User: A methionine sits on a strand of this bacterial cytoplasmic protein, in a site that also takes in a helix and nearby loops. The binder is an antibody Fv.

Target: MIVGVARAELSLPGARGLKDKRRLVKSLVERAQHRFRVSAAEIDHHDTWRRAAVGFACVSTSTRHAHEILSEIAGFVERQDEIVLMDFQVEIR

Starting antibody: VH: EVKLEESGGGLVQPGGSMKLSCVASGIKFNNYFMSWVRQSPEKGLEWVAEIKPKFLSYATHYAASVKGRFTISRDDSKSSVYLQMNNLRPEDTGIYYCTTMNFTIRILQYWGQGTSLTVSS VL: DIVLTQSPASLAVSLGQRATISCRASESLKEKKLSLLNWFQQRPGQPPKLLIYAASNLQSGVPARFSGSGSGTDFSLNIHPMEEDDTAMYFCQQSKDDDITFGGGTKLEIK

Predicted structure:
């Protein structure tokens, strides 16, 4: 059993307040969970309205497959119009 | 503290070959894009090549001026990136910096001190 | 390739005054709500050091007297107040294109 984890650092340059930031991040998290069948949550920067950190975790049978899932997640986050992916740190456990 | 230490530069004749090495410390090397940037008085700063981390299949990309002659590679177990340079030309003369690059907005965040390459007869 | 044109090529500024360096791109550097233009300082005998990323964001550890502005194709780096340690070459760099390019540089000196 392989567990792939990732930490995404996000910038939200267009966010107009903490409520707006939370709506954007919640939408991202929920869409990623649905599309990739992964665990996801906002994990840091909760009181900063132009930053967020989101964690992802997936279960796989191989390191290659775990990396493929995490690569797909990174691409998905990168394609979001209102969110800028600043960093994406990956670990296989 | 992040450190990038290049080595392997020197004097070489046109048509020759050289391999540069860079050792990184103070970062989670296997999560970084690694890159080479060179600098000369004539051309200033020029990006040369990049190599992506393992989860992005170690994909590579090269500047047009070096494509087919240079090969970037990495060894994550040694926290090292390499630049194999073949069929060297006088125009390749310069200081070669090892750099880290941010995944998405392509920020060249950390730089080594550089290693000098001179291509001259 | 995206061409970056810096001006002036050389600039002398009195201590405590404002230095302004310009960078113009041959095409828009906008991606989403960011302009992908970065600024570097290079002191004599040293490698480049990142100052500003995405046009206006100050890199960690860089003094607040450095600031960046502009969007699209026209960008400026401002240094105020000018200090002795700011004598260096300054480069802009775009990361919009897969083929990264740099400006030709601006030499900044104390007048």
């Amino acid at each position: 059993m392989i567990v792939g984890v990732a930490r995404a650092e996000l910038s939200l340059p267009g966010a107009r307040g903490l409520k707006d930031k939370r709506r954007l991040v919640k939408s991202l998290v929920e869409r990623a969970q649905h599309r990739f069948r992964v665990s996801a949550a906002e994990i840091d920067h909760h009181d900063t309205w132009r930053r967020a950190a989101v964690g992802f975790a997936c279960v796989s049978t191989s390191t290659r497959h775990a990396h493929e899932i995490l690569s797909e997640i990174a691409g998905f986050v990168e394609r979001q119009d209102e969110i800028v992916l600043m960093d994406f740190q990956v670990e296989i456990r | 503290e992040v450190k990038l230490e290049e080595s392997g530069g020197g004097l070489v004749q046109p048509g020759g070959s050289m391999k540069l090495s860079c050792v990184a410390s103070g970062i989670k090397f296997n999560n970084y894009f690694m890159s080479w940037v060179r600098q000369s008085p004539e051309k200033g700063l020029e990006w040369v090549a990049e190599i992506k981390p393992k989860f992005l299949s170690y994909a590579t990309h090269y500047a047009a001026s070096v494509k087919g002659r240079f090969t970037i590679s990495r060894d994550d177990s040694k926290s090292s990136v390499y630049l194999q340079m073949n069929n060297l030309r006088p125009e390749d003369t310069g200081i070669y910096y090892c750099t880290t690059m941010n995944f998405t907005i392509r920020i060249l965040q950390y730089w080594g001190q550089g290693t000098s390459l001179t291509v001259s007869s | 390739d995206i061409v970056l044109t810096q001006s002036p090529a050389s600039l002398a500024v009195s201590l405590g005054q404002r230095a302004t360096i310009s960078c113009r791109a041959s095409e828009s550097l906008k991606e989403k709500k960011l302009s992908l233009l970065n600024w570097f300082q290079q002191r004599p005998g040293q490698p480049p050091k990142l100052l500003i990323y995405a046009a206006s964001n100050l890199q960690s550890g860089v003094p607040a007297r450095f600031s960046g502005s502009g969007s699209g194709t026209d960008f400026s780096l401002n240094i105020h107040p000018m200090e002795e340690d700011d004598t260096a070459m300054y480069f802009c760099q775009q990361s919009k294109d897969d083929d990264i390019t740099f400006g030709g540089g601006t030499k900044l000196e104390i007048k």

How should I read the structures and outcomes?

Reply: All of them are computed predictions, and none comes from an experiment. Numbering runs sequentially along each chain. Residues marked heavy or light are the antibody's, and the others are the target's. Each mutant is compared with the parent sequence, the best design so far.

User: What does heavy p.Phe103His do in CDR-H3?

Reply: It is predicted to stabilize the complex. The phenylalanine lies against the target's Ala74, Leu85 and Phe88, whereas histidine rests on Asp87. A polar ring may suit that acidic neighbor, though the contacts alone hardly explain the gain. The swap joins the parent sequence.

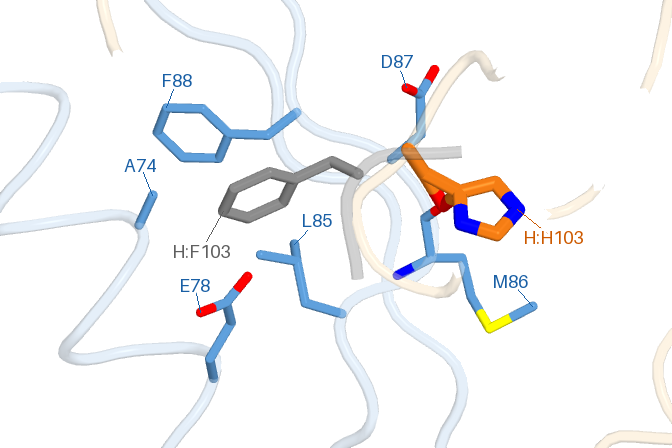
Heavy p.Phe103His near Ala74, Leu85, Asp87 and Phe88, with the old side chain gray, the new one orange and target residues blue. Only one of the repeated predictions is pictured each time, with dashes for its possible hydrogen bonds; the text follows the consensus of the predictions, so the two can differ.

User: And heavy p.Phe55Leu in CDR-H2?

Reply: This mutant comes out far behind in the prediction. Phenylalanine spans His67 and Ser71 on the target's helix and Phe88 and Val90 on its strand. With leucine there is no reliable pose, perhaps because a smaller, branched side chain cannot bridge the two.

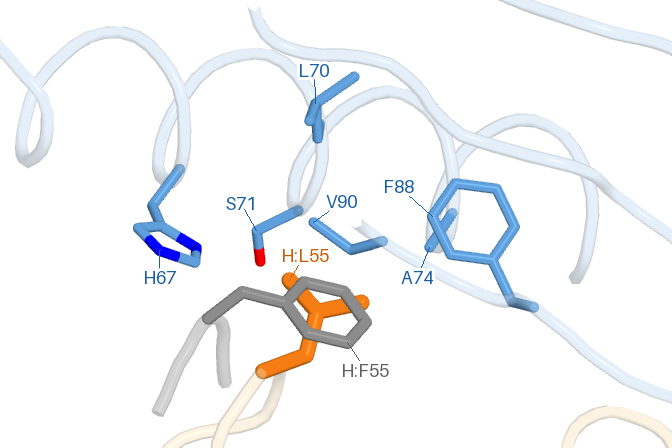
Heavy p.Phe55Leu with His67, Ser71, Phe88 and Val90.

User: What about light p.Leu34Gln in CDR-L1?

Reply: The swap is predicted to destabilize the complex severely. Leucine touches both Pro13 and Val84, and glutamine keeps only Val84. A polar amide is probably a poor match for this greasy patch.

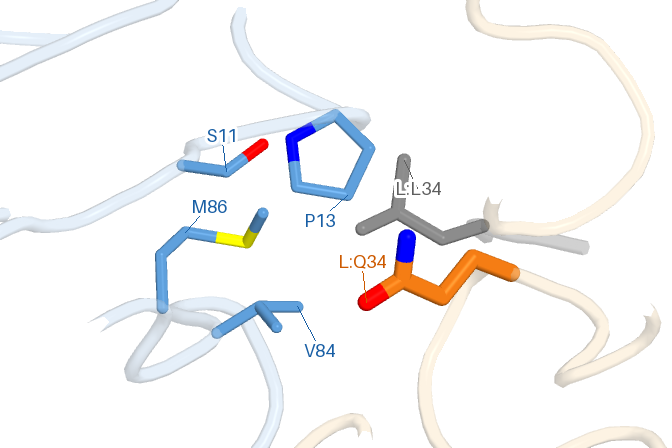
Light p.Leu34Gln with Pro13 and Val84.

User: Next door, light p.Lys33Ile?

Reply: It falls behind in the prediction. Lysine runs along Pro13 and Gly14, while isoleucine meets only Pro13, and light Lys32 also loses touch with Asp81. The long, flexible side chain seems to follow this target loop better.

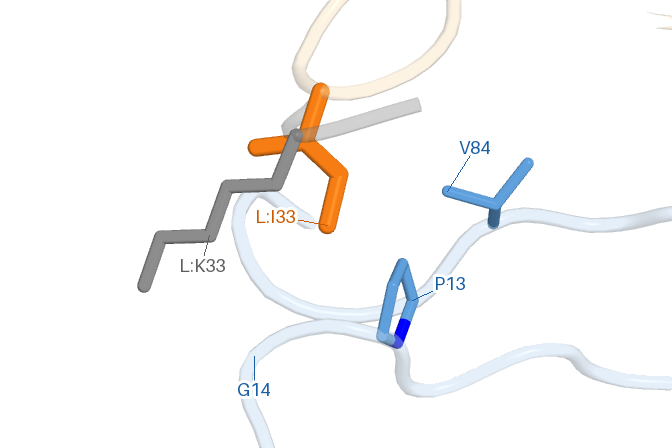
Light p.Lys33Ile with Pro13 and Gly14.

User: How does heavy p.Phe55Tyr fare?

Reply: It comes out about level in the prediction. Tyrosine keeps the contacts with His67, Ser71, Phe88 and Val90, so the ring appears to do the work and the hydroxyl adds nothing evident. The parent sequence keeps phenylalanine.

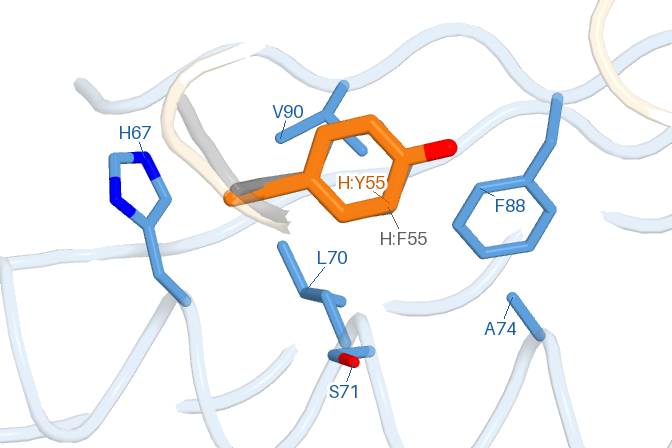
Heavy p.Phe55Tyr with His67, Ser71, Phe88 and Val90.

User: What happens with light p.Lys32Leu?

Reply: The complex is predicted to be strongly destabilized. Lysine hydrogen-bonds to the backbone of Glu78, Gln80 and Ile83, where the target's helix gives way to a loop, and leans on Asp81 and Val84. Its charged tip probably gathers carbonyl oxygens there. Leucine's side chain cannot do that, and no dependable pose emerges.

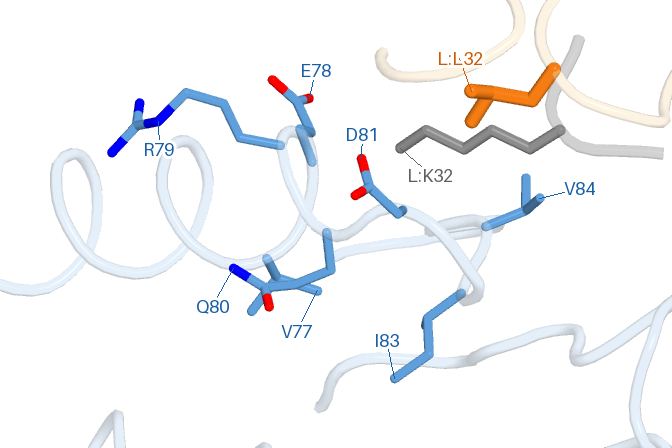
Light p.Lys32Leu with Glu78, Gln80, Asp81 and Ile83.

User: And light p.Leu34Val?

Reply: Valine comes out behind in the prediction. It still reaches Pro13 and Val84, but light Lys33 loses Gly14. The shorter side chain may fill the patch less well and shift its neighbor.

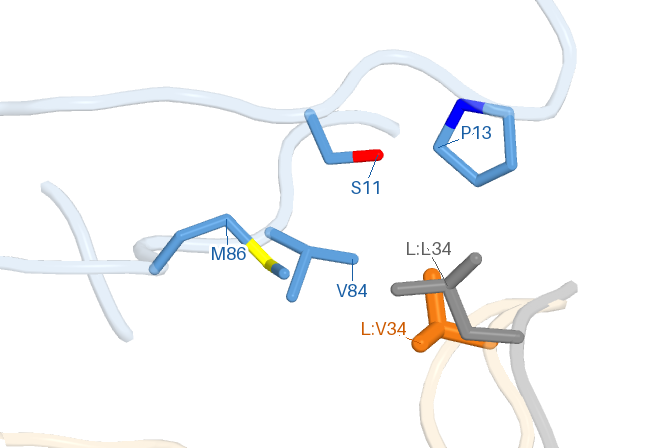
Light p.Leu34Val with Pro13 and Val84.

User: What does heavy p.His103Lys give?

Reply: A mutant that lands far behind in the prediction. Lysine gives up histidine's contact with Asp87, instead touching Phe88 and hydrogen-bonding to its backbone. The contacts leave the size of the loss unexplained, though a compact ring may fit better than a long, charged chain.

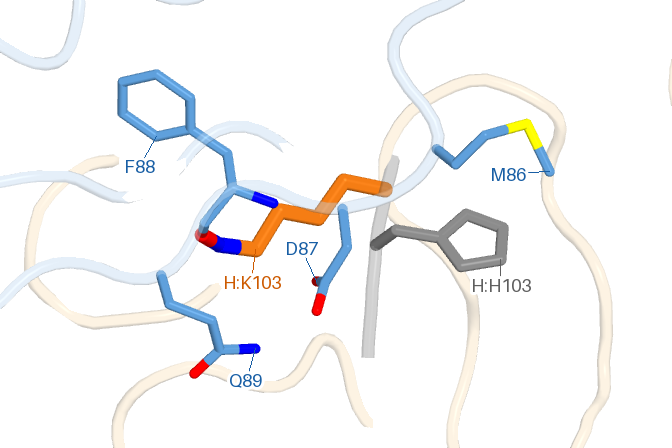
Heavy p.His103Lys with Asp87 and Phe88.

User: How about heavy p.Phe55Gln?

Reply: It is predicted to destabilize the complex greatly. The ring that lies across His67, Ser71, Phe88 and Val90 is gone, and the model finds no trustworthy pose. Taken with leucine and tyrosine, this suggests the position needs an aromatic side chain.

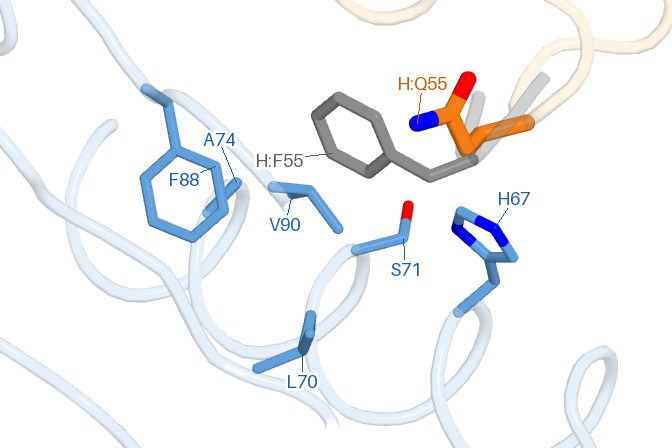
Heavy p.Phe55Gln with His67, Ser71, Phe88 and Val90.

User: And light p.Leu34Phe?

Reply: The prediction puts it behind the parent sequence. The ring keeps Pro13 and Val84, but light Lys33 leaves Pro13 and Gly14 for a salt bridge with Glu82. The extra bulk seems to displace that lysine, and the new charge pair apparently does not compensate.

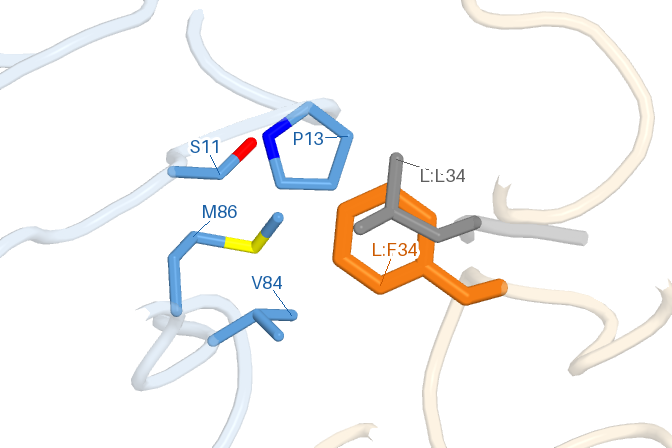
Light p.Leu34Phe with Pro13 and Val84.

User: What is the result of light p.Lys32Arg?

Reply: This swap is predicted to destabilize the complex. Arginine keeps the hydrogen bonds to the Glu78 and Gln80 backbone and the contact with Asp81, but loses Ile83 and Val84. Charge alone seems insufficient, as the broad, flat guanidinium probably fits this turn less well than lysine's small tip.

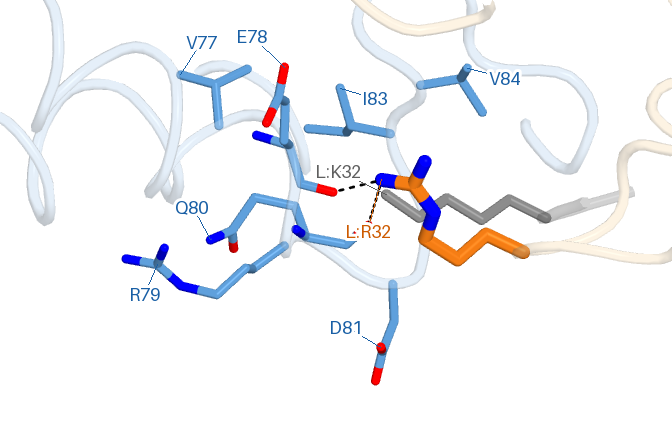
Light p.Lys32Arg with Glu78, Gln80, Ile83 and Val84.

User: And light p.Leu34Arg?

Reply: It trails by a wide margin in the prediction. In place of leucine's packing on Pro13 and Val84, the model yields no convincing pose. At this position polar or charged replacements cost more than nonpolar ones of a different size, which points to a hydrophobic spot shaped for leucine.

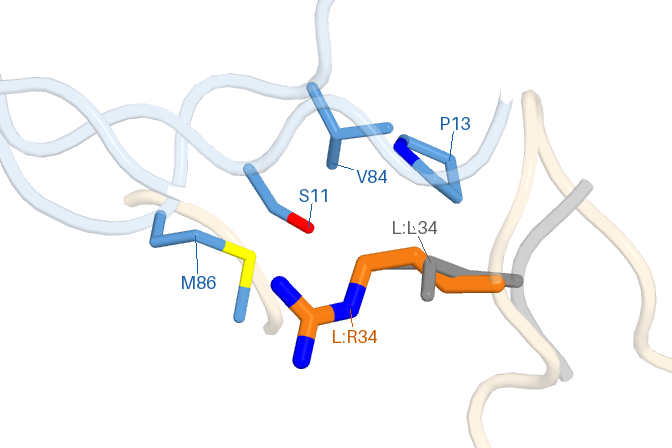
Light p.Leu34Arg, laid onto the earlier design's pose, with Pro13 and Val84.

User: In the framework, what does light p.Tyr53Leu do?

Reply: It comes out behind in the prediction. Tyrosine rests against the target's strand methionine, Met86, while leucine makes no lasting contact with the target. It probably lacks the reach and the flat face that suit methionine.

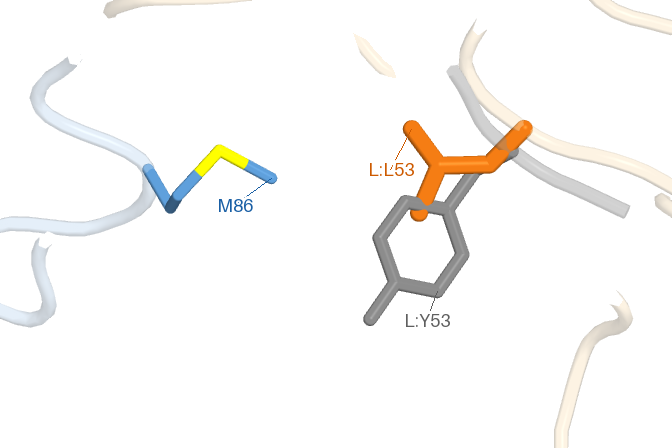
Light p.Tyr53Leu with Met86.

User: What about light p.Glu31Tyr in CDR-L1?

Reply: Tyrosine comes out ahead in the prediction. The glutamate has no persistent target contact, whereas the ring settles on Val84. Added nonpolar contact may help, as may removing a negative charge near the acidic Glu78. This swap is carried into the parent sequence.

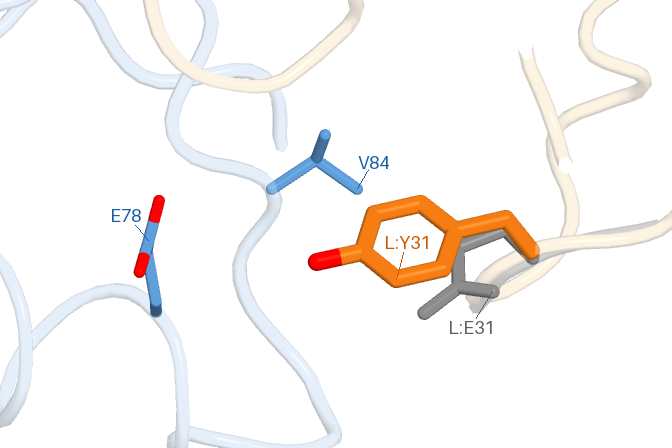
Light p.Glu31Tyr with Glu78 and Val84.

User: And heavy p.Ile105Phe in CDR-H3?

Reply: It is predicted to destabilize the complex. Isoleucine sits on Met86, and phenylalanine extends to Val84 as well. However, light Tyr31 loses Val84 and heavy Thr104 loses its packing on Glu78, so the larger ring seems to crowd its neighbors.

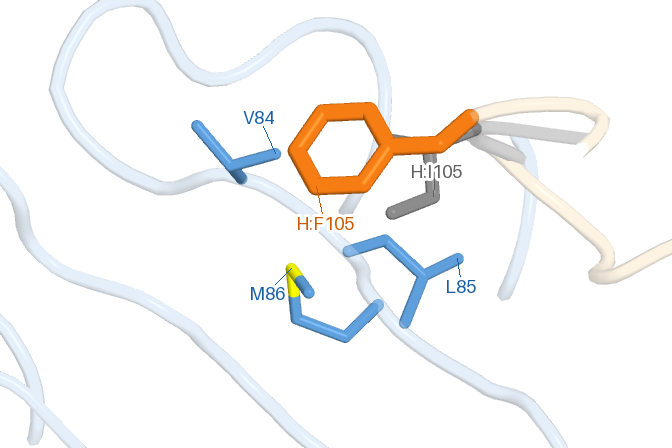
Heavy p.Ile105Phe with Val84 and Met86.

User: How does heavy p.Thr104Gly turn out?

Reply: The swap is predicted to stabilize the complex. Threonine packs against Glu78 and Leu85, hydrogen-bonding to the former and to the latter's backbone, while glycine only grazes Leu85 and Met86. Yet heavy His103 gains a backbone-to-backbone hydrogen bond with Asp87. Glycine's small size and flexibility may let the loop line up with the target's strand. The parent sequence takes it on.

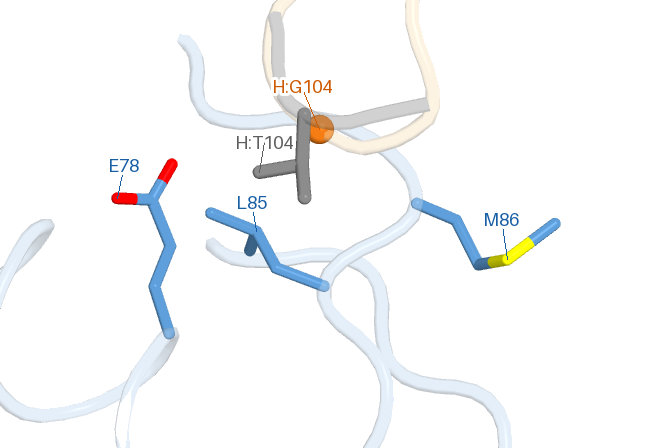
Heavy p.Thr104Gly with Glu78, Leu85 and Met86.

User: Which design is best overall?

Reply: The one combining heavy p.Phe103His, heavy p.Thr104Gly and light p.Glu31Tyr, which comes out far ahead of the start in the prediction.

Final antibody: VH: EVKLEESGGGLVQPGGSMKLSCVASGIKFNNYFMSWVRQSPEKGLEWVAEIKPKFLSYATHYAASVKGRFTISRDDSKSSVYLQMNNLRPEDTGIYYCTTMNHGIRILQYWGQGTSLTVSS VL: DIVLTQSPASLAVSLGQRATISCRASESLKYKKLSLLNWFQQRPGQPPKLLIYAASNLQSGVPARFSGSGSGTDFSLNIHPMEEDDTAMYFCQQSKDDDITFGGGTKLEIK

Its interface is modelled with confidence. Heavy His103 now also hydrogen-bonds to Glu78 and touches Phe88. Light Tyr31 shows no steady contact with Val84 in this model, so the reason for its benefit remains uncertain.

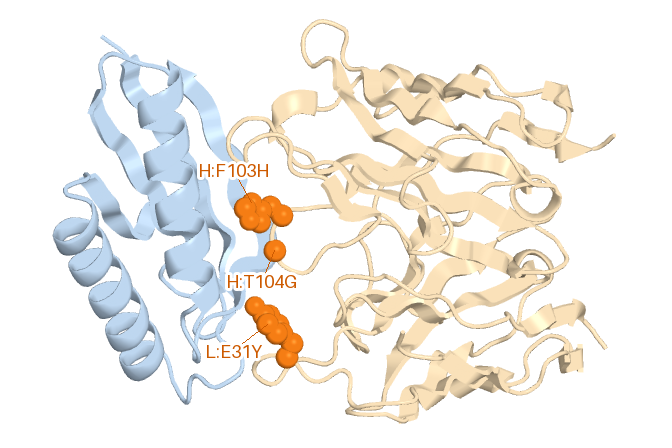
The final complex, with the target pale blue, the antibody pale orange and side chains that differ from the start as orange spheres.

User: So what does this target want from a binder?

Reply: The predictions favor an aromatic ring at heavy 55, bridging helix and strand, and lysine at light 32, bonding to the backbone at the helix's end. They favor leucine at light 34 on Pro13 and Val84, with lysine beside it at light 33 and tyrosine over glutamate at light 31. Met86 is best covered by light Tyr53 and heavy Ile105, while heavy His103 and Gly104 appear to bring CDR-H3 against the strand. Heavy Asn31 and Asn102, which are never varied, also hydrogen-bond to that strand's backbone.

The predictions disfavor losing the ring at heavy 55 or light 53, replacing either light lysine, putting lysine at heavy 103, adding bulk at heavy 105, and changing the size or, above all, the polarity of light 34.